# Designing a minibinder against O6-methylguanine-DNA methyltransferase

The target, an O6-methylguanine-DNA methyltransferase from Coxiellaceae, has this sequence: MSDAVCYQATVSTPVGKIGVRTSDDHLLGIDYLYDDSILVKPKTILAKETVEQLLCYFADPEFPFEIPIALGLTPFQETVLNALRTIPVGTTRTYAQLAEQLDTRARPIGNACRKNPIPIIIPCHRVVAATHLGGYSSATKGKLLAVKQWLLQHESASFESNLGEKLKKTK

The starting binder has 77 residues: FKEEFEELLEEMKEEYKRRAKENGGSEKVRREFERRFRRMENLLKLFKMIDDEDSYRILLKQYKDLARFFKKNFLKR

Predicted complex (target, then binder):
């Protein structure tokens, strides 16, 4: 039994269906769902607000999210995720750049990014490997890599259209 | 309505081409136009994929606000 089973809302988006998990007062999680997942109309005011802001973001990549968030992670992991929120739309950072910024190593940065319970809003997709988008480059993560590429293209990241061609074999 | 939406998008495309050829417009105005045009294209894509009334109402409100702004500031006096 997982926390992802109880969604307060779901919404269809260009990157697939997304599940929204909230408490009464905080956004707790965003999960990518299978396309056959059941639609859940927003059950709370916060879930409805989160859906609205997500749709605003997919309409306008520069939309400034304003939702109270609770992460439930270690202090270090929360520090990393809060640093991600400072990466401007349309730009990226490498794991090494974040590690240098936070006076730590790249592997703990990667681990924290992987534990991000609120993707899109906390922009872990803006963190990339130095030579490739290979930060998600495992066979089991091909769908998530496509989502990452889509989000970066939506935000007009600094990479040109050639990025899609460099990632074609990871589809 | 889809036909109205696509007609407005075409008018926006024509206005974008005209402003690009003038070279006299400020870079800020051109970037603002491009951002709003891209937002309209994104809205069209979202309308095609959503499957619930609440999402439709949210997107329709954003379309109406953006269309009103564009018509007032870029297509109409």
């Amino acid at each position: 039994m997982s926390d992802a089973v109880c969604y307060q809302a779901t919404v269809s988006t260009p990157v697939g269906k997304i599940g929204v998990r909230t408490s009464d007062d905080h956004l707790l999680g965003i999960d990518y769902l299978y396309d056959d997942s059941i639609l859940v109309k927003p059950k709370t005011i916060l879930a409805k607000e989160t859906v609205e802001q997500l749709l605003c973001y997919f309409a306008d990549p520069e939309f400034p999210f304003e939702i109270p968030i609770a992460l439930g992670l270690t202090p270090f992991q929360e520090t990393v995720l809060n640093a991600l929120r400072t990466i401007p739309v349309g730009t990226t950072r490498t794991y090494a750049q974040l590690a240098e910024q936070l006076d730590t190593r790249a592997r703990p940065i990667g681990n924290a990014c992987r534990k991000n319970p609120i993707p899109i809003i906390i922009p872990c997709h803006r963190v990339v490997a130095a030579t490739h988008l290979g930060g998600y480059s495992s066979a089991t993560k091909g769908k998530l890599l496509a989502v990452k590429q889509w989000l970066l293209q939506h935000e007009s990241a600094s990479f040109e259209s050639n990025l899609g061609e460099k990632l074609k074999k990871t589809k | 309505f889809k036909e109205e939406f696509e007609e407005l998008l075409e008018e926006m495309k024509e206005e974008y081409k005209r402003r690009a050829k003038e070279n006299g417009g400020s870079e800020k105005v051109r970037r603002e136009f491009e951002r709003r045009f891209r937002r309209m294209e994104n809205l069209l894509k979202l309308f095609k994929m959503i499957d619930d009334e609440d999402s439709y109402r949210i997107l329709l409100k954003q379309y109406k606000d953006l269309a009103r702004f564009f018509k007032k500031n870029f297509l109409k006096r």

The site includes the target's S12–P14 stretch, a helix carrying E52, L55, C56, F58 and A59, and a loop with the acidic D60 and E62. The binder faces it with helices 2 and 3.

Every structure here is computed, as is every judgment that a change raises, lowers or preserves binding; nothing is measured. Each candidate is built on and compared with the template, the best design so far. Substitutions are always in the binder, and target residues are marked as such.

## Around the target's E52–A59 helix

N42 in helix 2 rests against target A59 and hydrogen-bonds to its backbone, while D54 in helix 3 grazes target P42. With N42→F and D54→I, is the predicted binding tighter or looser?

Far looser, and the model cannot place the binder reliably. Phenylalanine has no side-chain donor for the hydrogen bond, which may explain the loss.

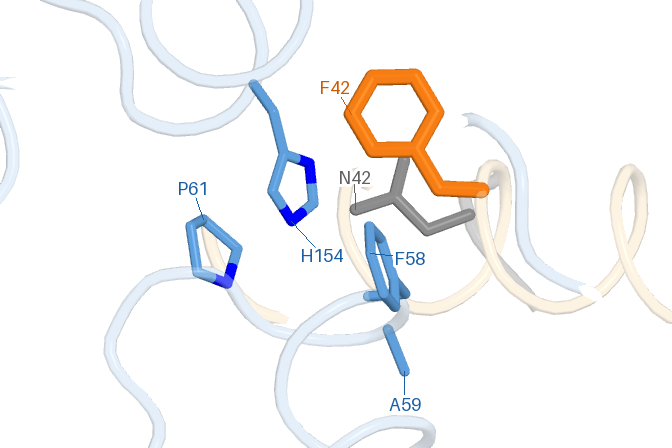
N42→F near target F58, A59, P61 and H154, with the old side chain gray, the new one orange and target residues blue. These views use one predicted model apiece and draw its polar contacts as dashes; the description keeps to bonds found in a majority of the models.

Q62 in helix 3 lies against target C56. What would you predict for target engagement if Q62→E accompanies N42→W, at the A59 contact?

Probably much weaker engagement, with no trustworthy pose. Tryptophan may be too bulky, and glutamate adds negative charge near an acidic surface.

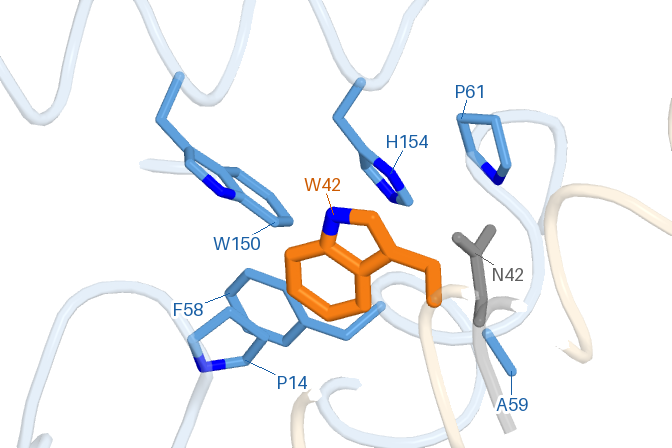
N42→W beside target F58, A59, P61 and H154.

In helix 3, I58 packs against target E52 and L55, L59 brushes target L55, and D54 skims target P42. If D54→S, I58→K and L59→V were made, would you expect a stronger or weaker binder?

Much weaker, by prediction, and no convincing complex forms. Lysine plausibly covers the target's leucine less well than isoleucine does.

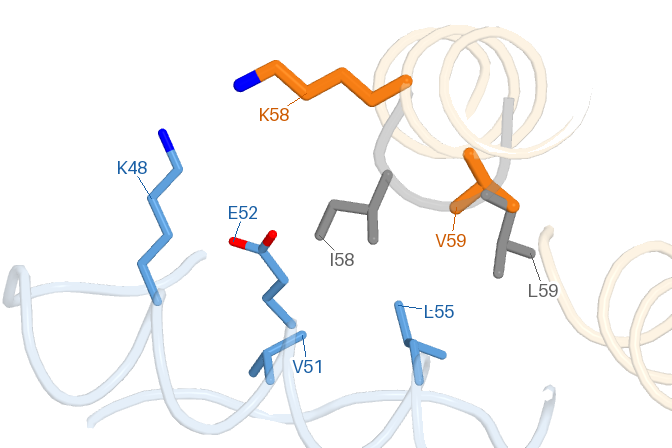
I58→K and L59→V with target K48, V51, E52 and L55.

## The target's S12–P14 stretch and the interface rim

M49 in helix 2 touches target T13 and P14, while K61 and L66 in helix 3 have no lasting target contact. How does modelled binding shift, if at all, with M49→I, K61→R and L66→N?

It shifts sharply upward, and this candidate becomes the template. I49 keeps both contacts and adds target S12, R61 forms a salt bridge with target E52, and N66 makes no steady contact. The branched isoleucine may fit more snugly, and arginine offers a carboxylate several hydrogen bonds, but their shares cannot be separated.

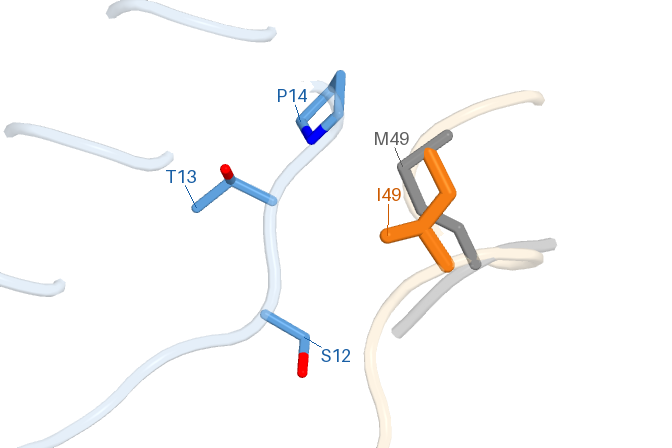
M49→I against target S12, T13 and P14.

K17 in helix 1 lightly touches target L167 and K171, as L59 does target L55. After K17→R and L59→K, does predicted binding go down?

Yes, steeply, and the binder's placement becomes uncertain. Such faint contacts explain little, though L59 may help hold the binder's own helices together.

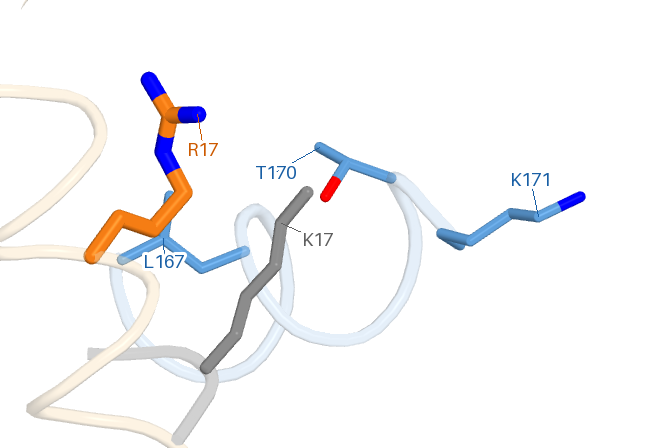
K17→R near target L167, T170 and K171.

E34 in helix 2 leans on target L163, loop residue I50 grazes target S12 and L55, and Q62 meets target C56. How would you describe the predicted impact of E34→Q, I50→L and Q62→V?

Negative, most likely. Q34 and L50 hold no steady contacts, V62 only brushes target C56 and A59, and I49 loses target S12. Valine may be too short, one of several small packing losses.

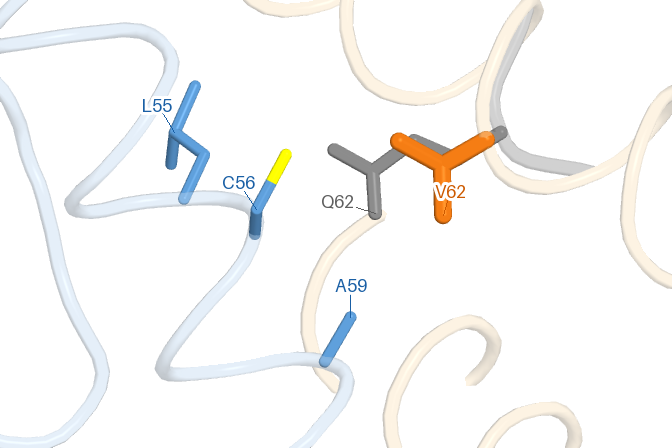
Q62→V with target L55, C56 and A59.

## Target L55, A59 and their acidic neighbours

R30 in helix 2 just reaches target S161, and N42 hydrogen-bonds to target A59. Is a candidate with R30→T and N42→F predicted to bind more tightly or more loosely?

Far more loosely, with no dependable pose. F42 has now accompanied a large drop with different partners, which casts suspicion on it.

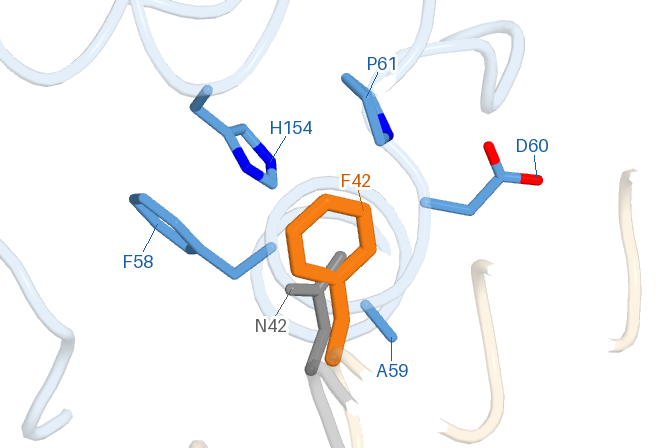
N42→F beside target F58, A59, D60 and P61.

In helix 3, S55 skims target V11 and L55, L59 skims target L55, and R61 pairs with target E52. What consequence do you predict from S55→R, L59→E and R61→N?

Probably far weaker engagement; the model settles on no arrangement. Asparagine cannot form the salt bridge, and the new charges may suit the nonpolar patch poorly.

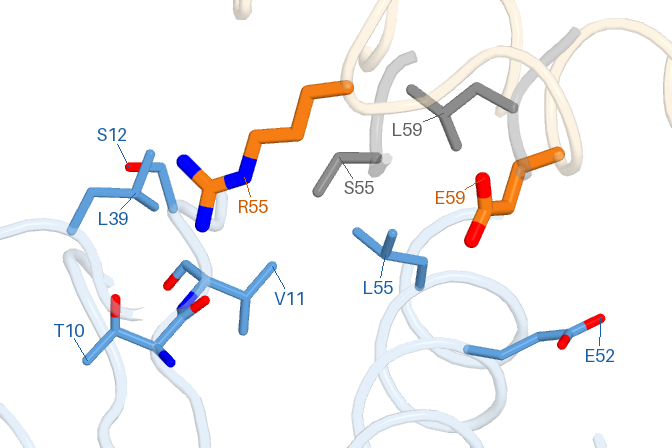
S55→R and L59→E near target V11, E52 and L55.

R39 in helix 2 packs against target A59 and D60 and forms a salt bridge with the latter. K17 grazes target L167 and K171, and I58 covers target E52 and L55. Would K17→S, R39→Y and I58→K give a stronger or weaker binder in the model?

A much weaker one, in a shifted pose. S17 loses contact, and Y39 keeps only the packing. K58 pairs with target E52 but leaves target L55, which I50 now touches. R61 loses its bridge, Q62 leaves target C56 and D52 leaves target L39. The new ion pair seems a poor exchange for these contacts.

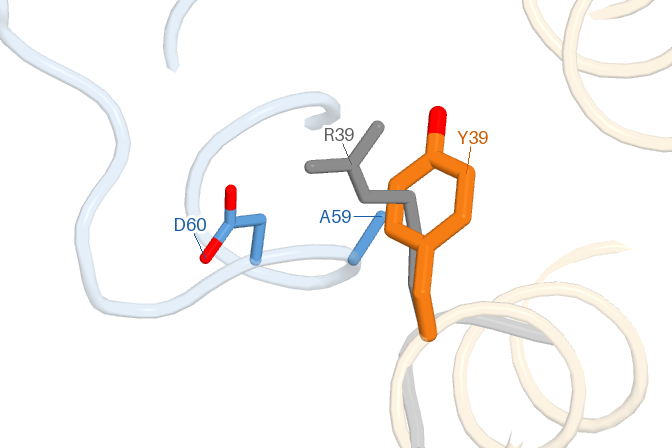
R39→Y with target A59 and D60.

Loop residue D52 rests on target L39, and N42 bonds to the backbone of target A59. Which way, if either, does predicted binding shift with N42→Q and D52→N?

Strongly downward. Q42 still touches target A59 but without the hydrogen bond, and N52 only grazes target L39, although R38 gains target S158. One extra methylene probably misplaces the amide.

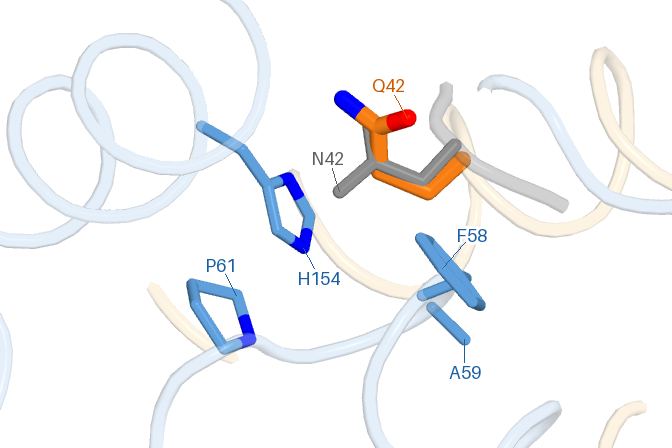
N42→Q near target F58, A59, P61 and H154.

F37 in helix 2 lies on target L163, and R39 pairs with target D60. After F37→Y and R39→E, does computed binding fall?

No, it stays about level, and the template is unchanged. Y37 keeps its contact, and E39 still packs on target A59 and D60 despite the nearby like charge. The salt bridge therefore appears dispensable, unless the tyrosine compensates.

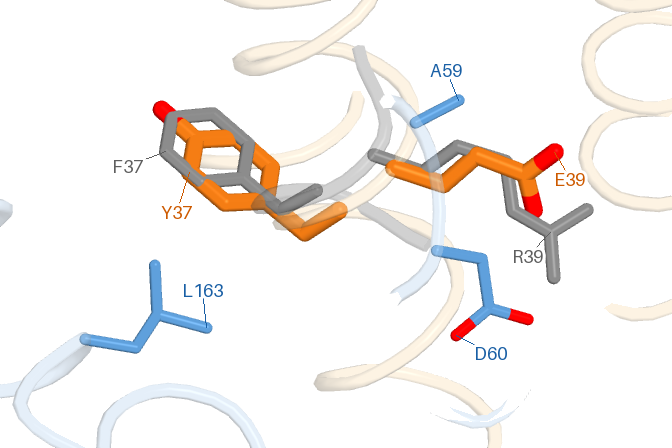
R39→E and F37→Y with target A59, D60 and L163.

N42 bonds to target A59, I49 lies along target S12–P14, and I50 brushes target S12 and L55. What impact would you expect from N42→M, I49→F and I50→N?

Most likely a severely negative one, as no reliable pose emerges. Methionine cannot replace the amide's hydrogen bond, and phenylalanine may crowd the space isoleucine fills.

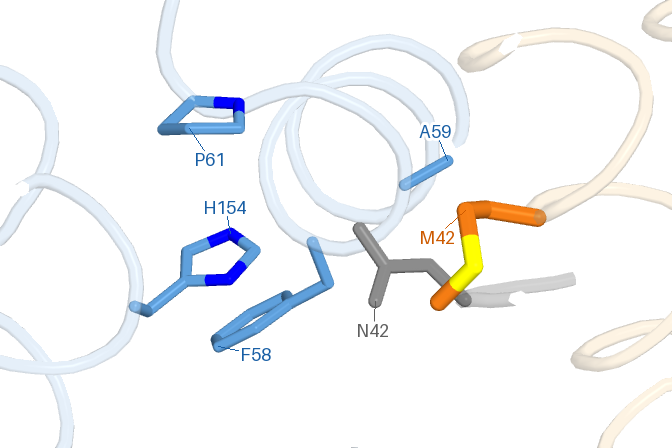
N42→M beside target F58, A59, P61 and H154.

D54 grazes target K41 and P42, while N42 holds the backbone of target A59. Do N42→S and D54→H make predicted binding tighter or looser?

Looser. H54 packs against target P42 and K48, while S42 touches target A59 without bonding to it. Serine probably fits but cannot reach the backbone.

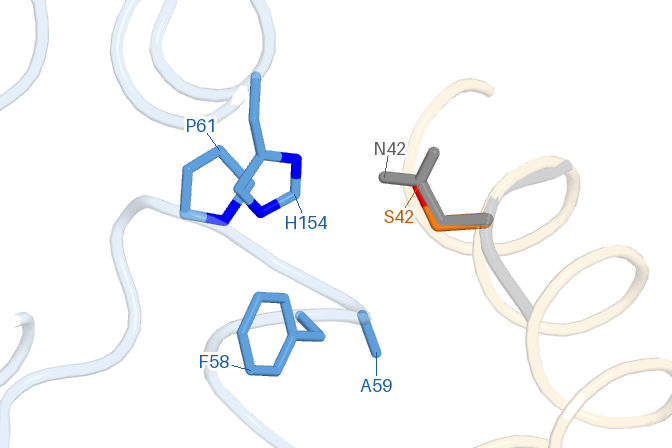
N42→S near target F58, A59, P61 and H154.

## Target C56 and the flank around L163

E34 touches target L163, I58 covers target E52 and L55, and L59 grazes target L55. What do you predict for engagement after E34→K, I58→Q and L59→I?

Probably much weaker engagement. The pose moves, K34 loses contact, and Q58 keeps only target E52, while I59 still grazes target L55. R35 leaves target E62, D52 leaves target L39, and D51 loses its hydrogen bond to target S12. As with lysine, a polar residue at 58 seems unable to hold the leucine.

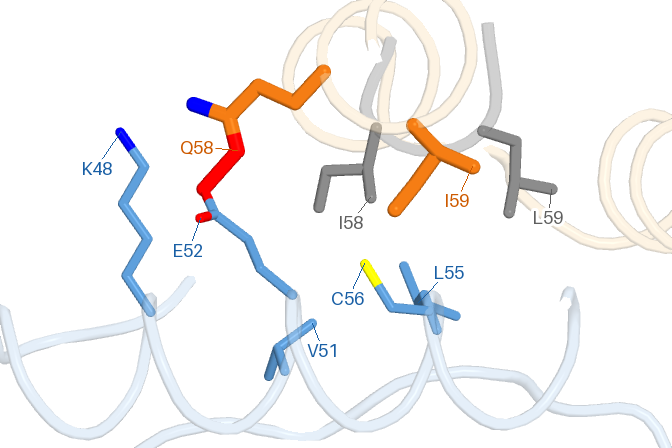
I58→Q and L59→I with target E52, L55 and C56.

E27 in helix 2 has no steady target contact, and Q62 sits against target C56. If E27→P and Q62→L were made, would you expect a stronger or weaker binder?

Stronger, by prediction, and this becomes the template. L62 keeps the contact, and its nonpolar side chain plausibly suits cysteine, with more reach than valine. P27 makes no steady contact but might stiffen the start of its helix, so either could contribute.

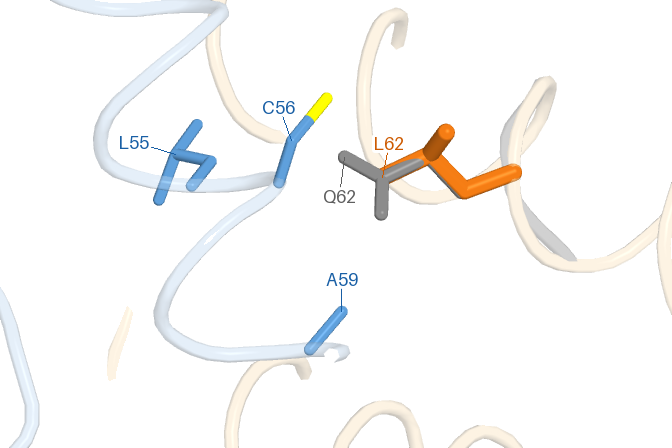
Q62→L against target L55, C56 and A59.

Y16 in helix 1 packs against target L163, G164 and L167, and R38 in helix 2 against target A157 and S158. How does modelled binding shift, if at all, with Y16→M and R38→Y?

Far downward, leaving the pose uncertain. Methionine lacks the ring's broad face, and a rigid tyrosine may not fit where arginine can bend.

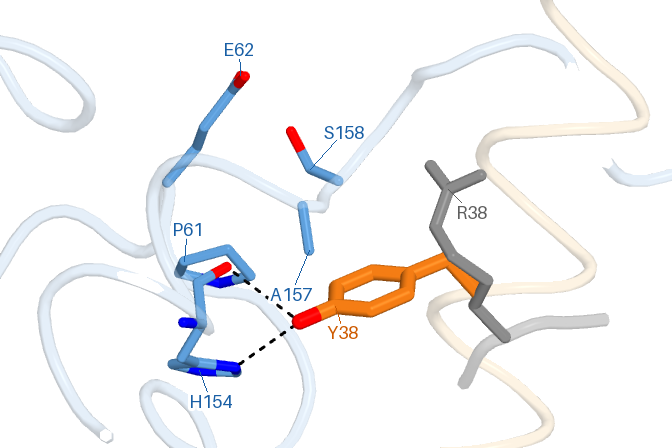
R38→Y near target E62, H154, A157 and S158.

R35 in helix 2 pairs with target D60 and touches target E62, while D54 skims target P42. After R35→K and D54→F, does predicted binding go down?

No, it stays roughly level, and the template stands. K35 pairs with target E62, F54 packs on target P42, K48 and V51, and E34 gains target S161. Either cation appears to serve at 35, and the added contacts bring no evident net gain.

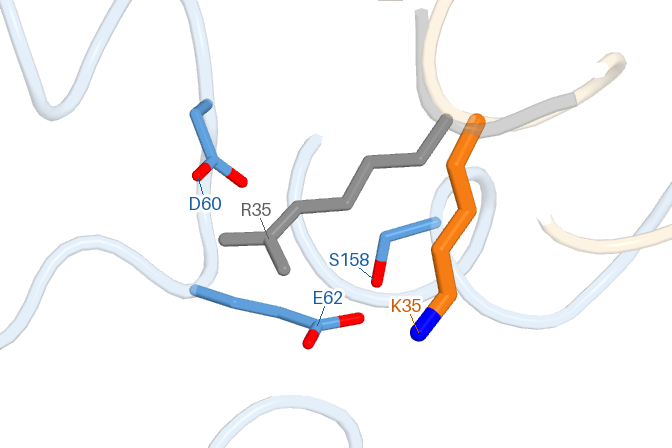
R35→K with target D60, E62 and S158.

F37 rests on target L163, and R39 contacts target A59 and pairs with target D60. How would you describe the predicted impact of F37→W and R39→Y?

Negative, most likely. Both keep their packing, but the salt bridge goes and R35 loses target E62. Since glutamate is tolerated at 39, ring bulk at either position is a likelier cause than the lost charge.

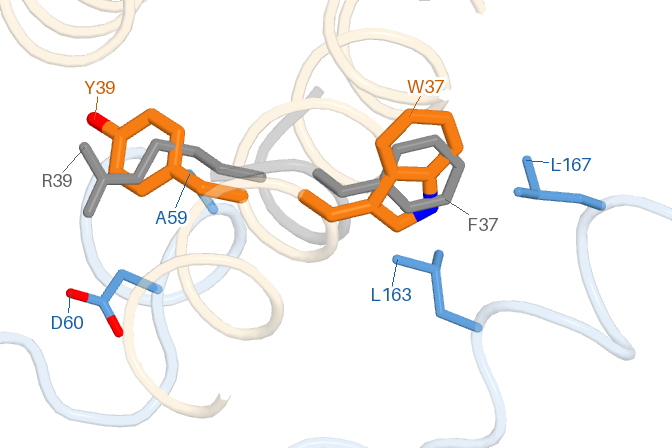
R39→Y and F37→W with target A59, D60, L163 and L167.

## What the target wants

The best design carries E27→P, M49→I, K61→R, Q62→L and L66→N. It has a confidently modelled interface and is predicted to bind far better than the start.

Its sequence is: FKEEFEELLEEMKEEYKRRAKENGGSPKVRREFERRFRRMENLLKLFKIIDDEDSYRILLRLYKDNARFFKKNFLKR

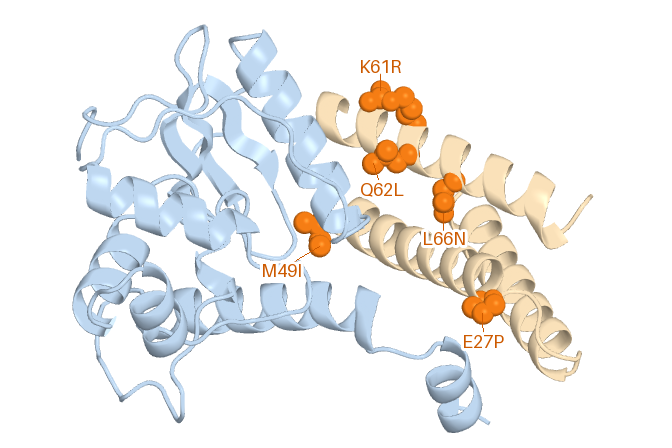
The final complex, with the target pale blue, the binder pale orange and side chains that differ from the start as orange spheres.

Because substitutions always come in groups, lessons about single positions are inferences. The predictions most consistently favor asparagine at binder position 42, hydrogen-bonded to the backbone of target A59; every candidate replacing it fares worse.

Around it they favor medium-sized nonpolar side chains: I49 along target S12–P14, I58 on target L55, and L62 on target C56. L43 and L46, never varied, add packing on target A59. On the flank, they support keeping Y16 and a phenylalanine or tyrosine at 37 against target L163, and R38 on target A157 and S158.

Among polar contacts, the predictions favor R61 opposite target E52 and retain D51 at target S12 and a cation at 35 near target D60 and E62. Charge seems to matter less at 39, and 54 tolerates phenylalanine. They disfavor polar residues at 58, charges at 59, and large rings at 38, 39 and 42.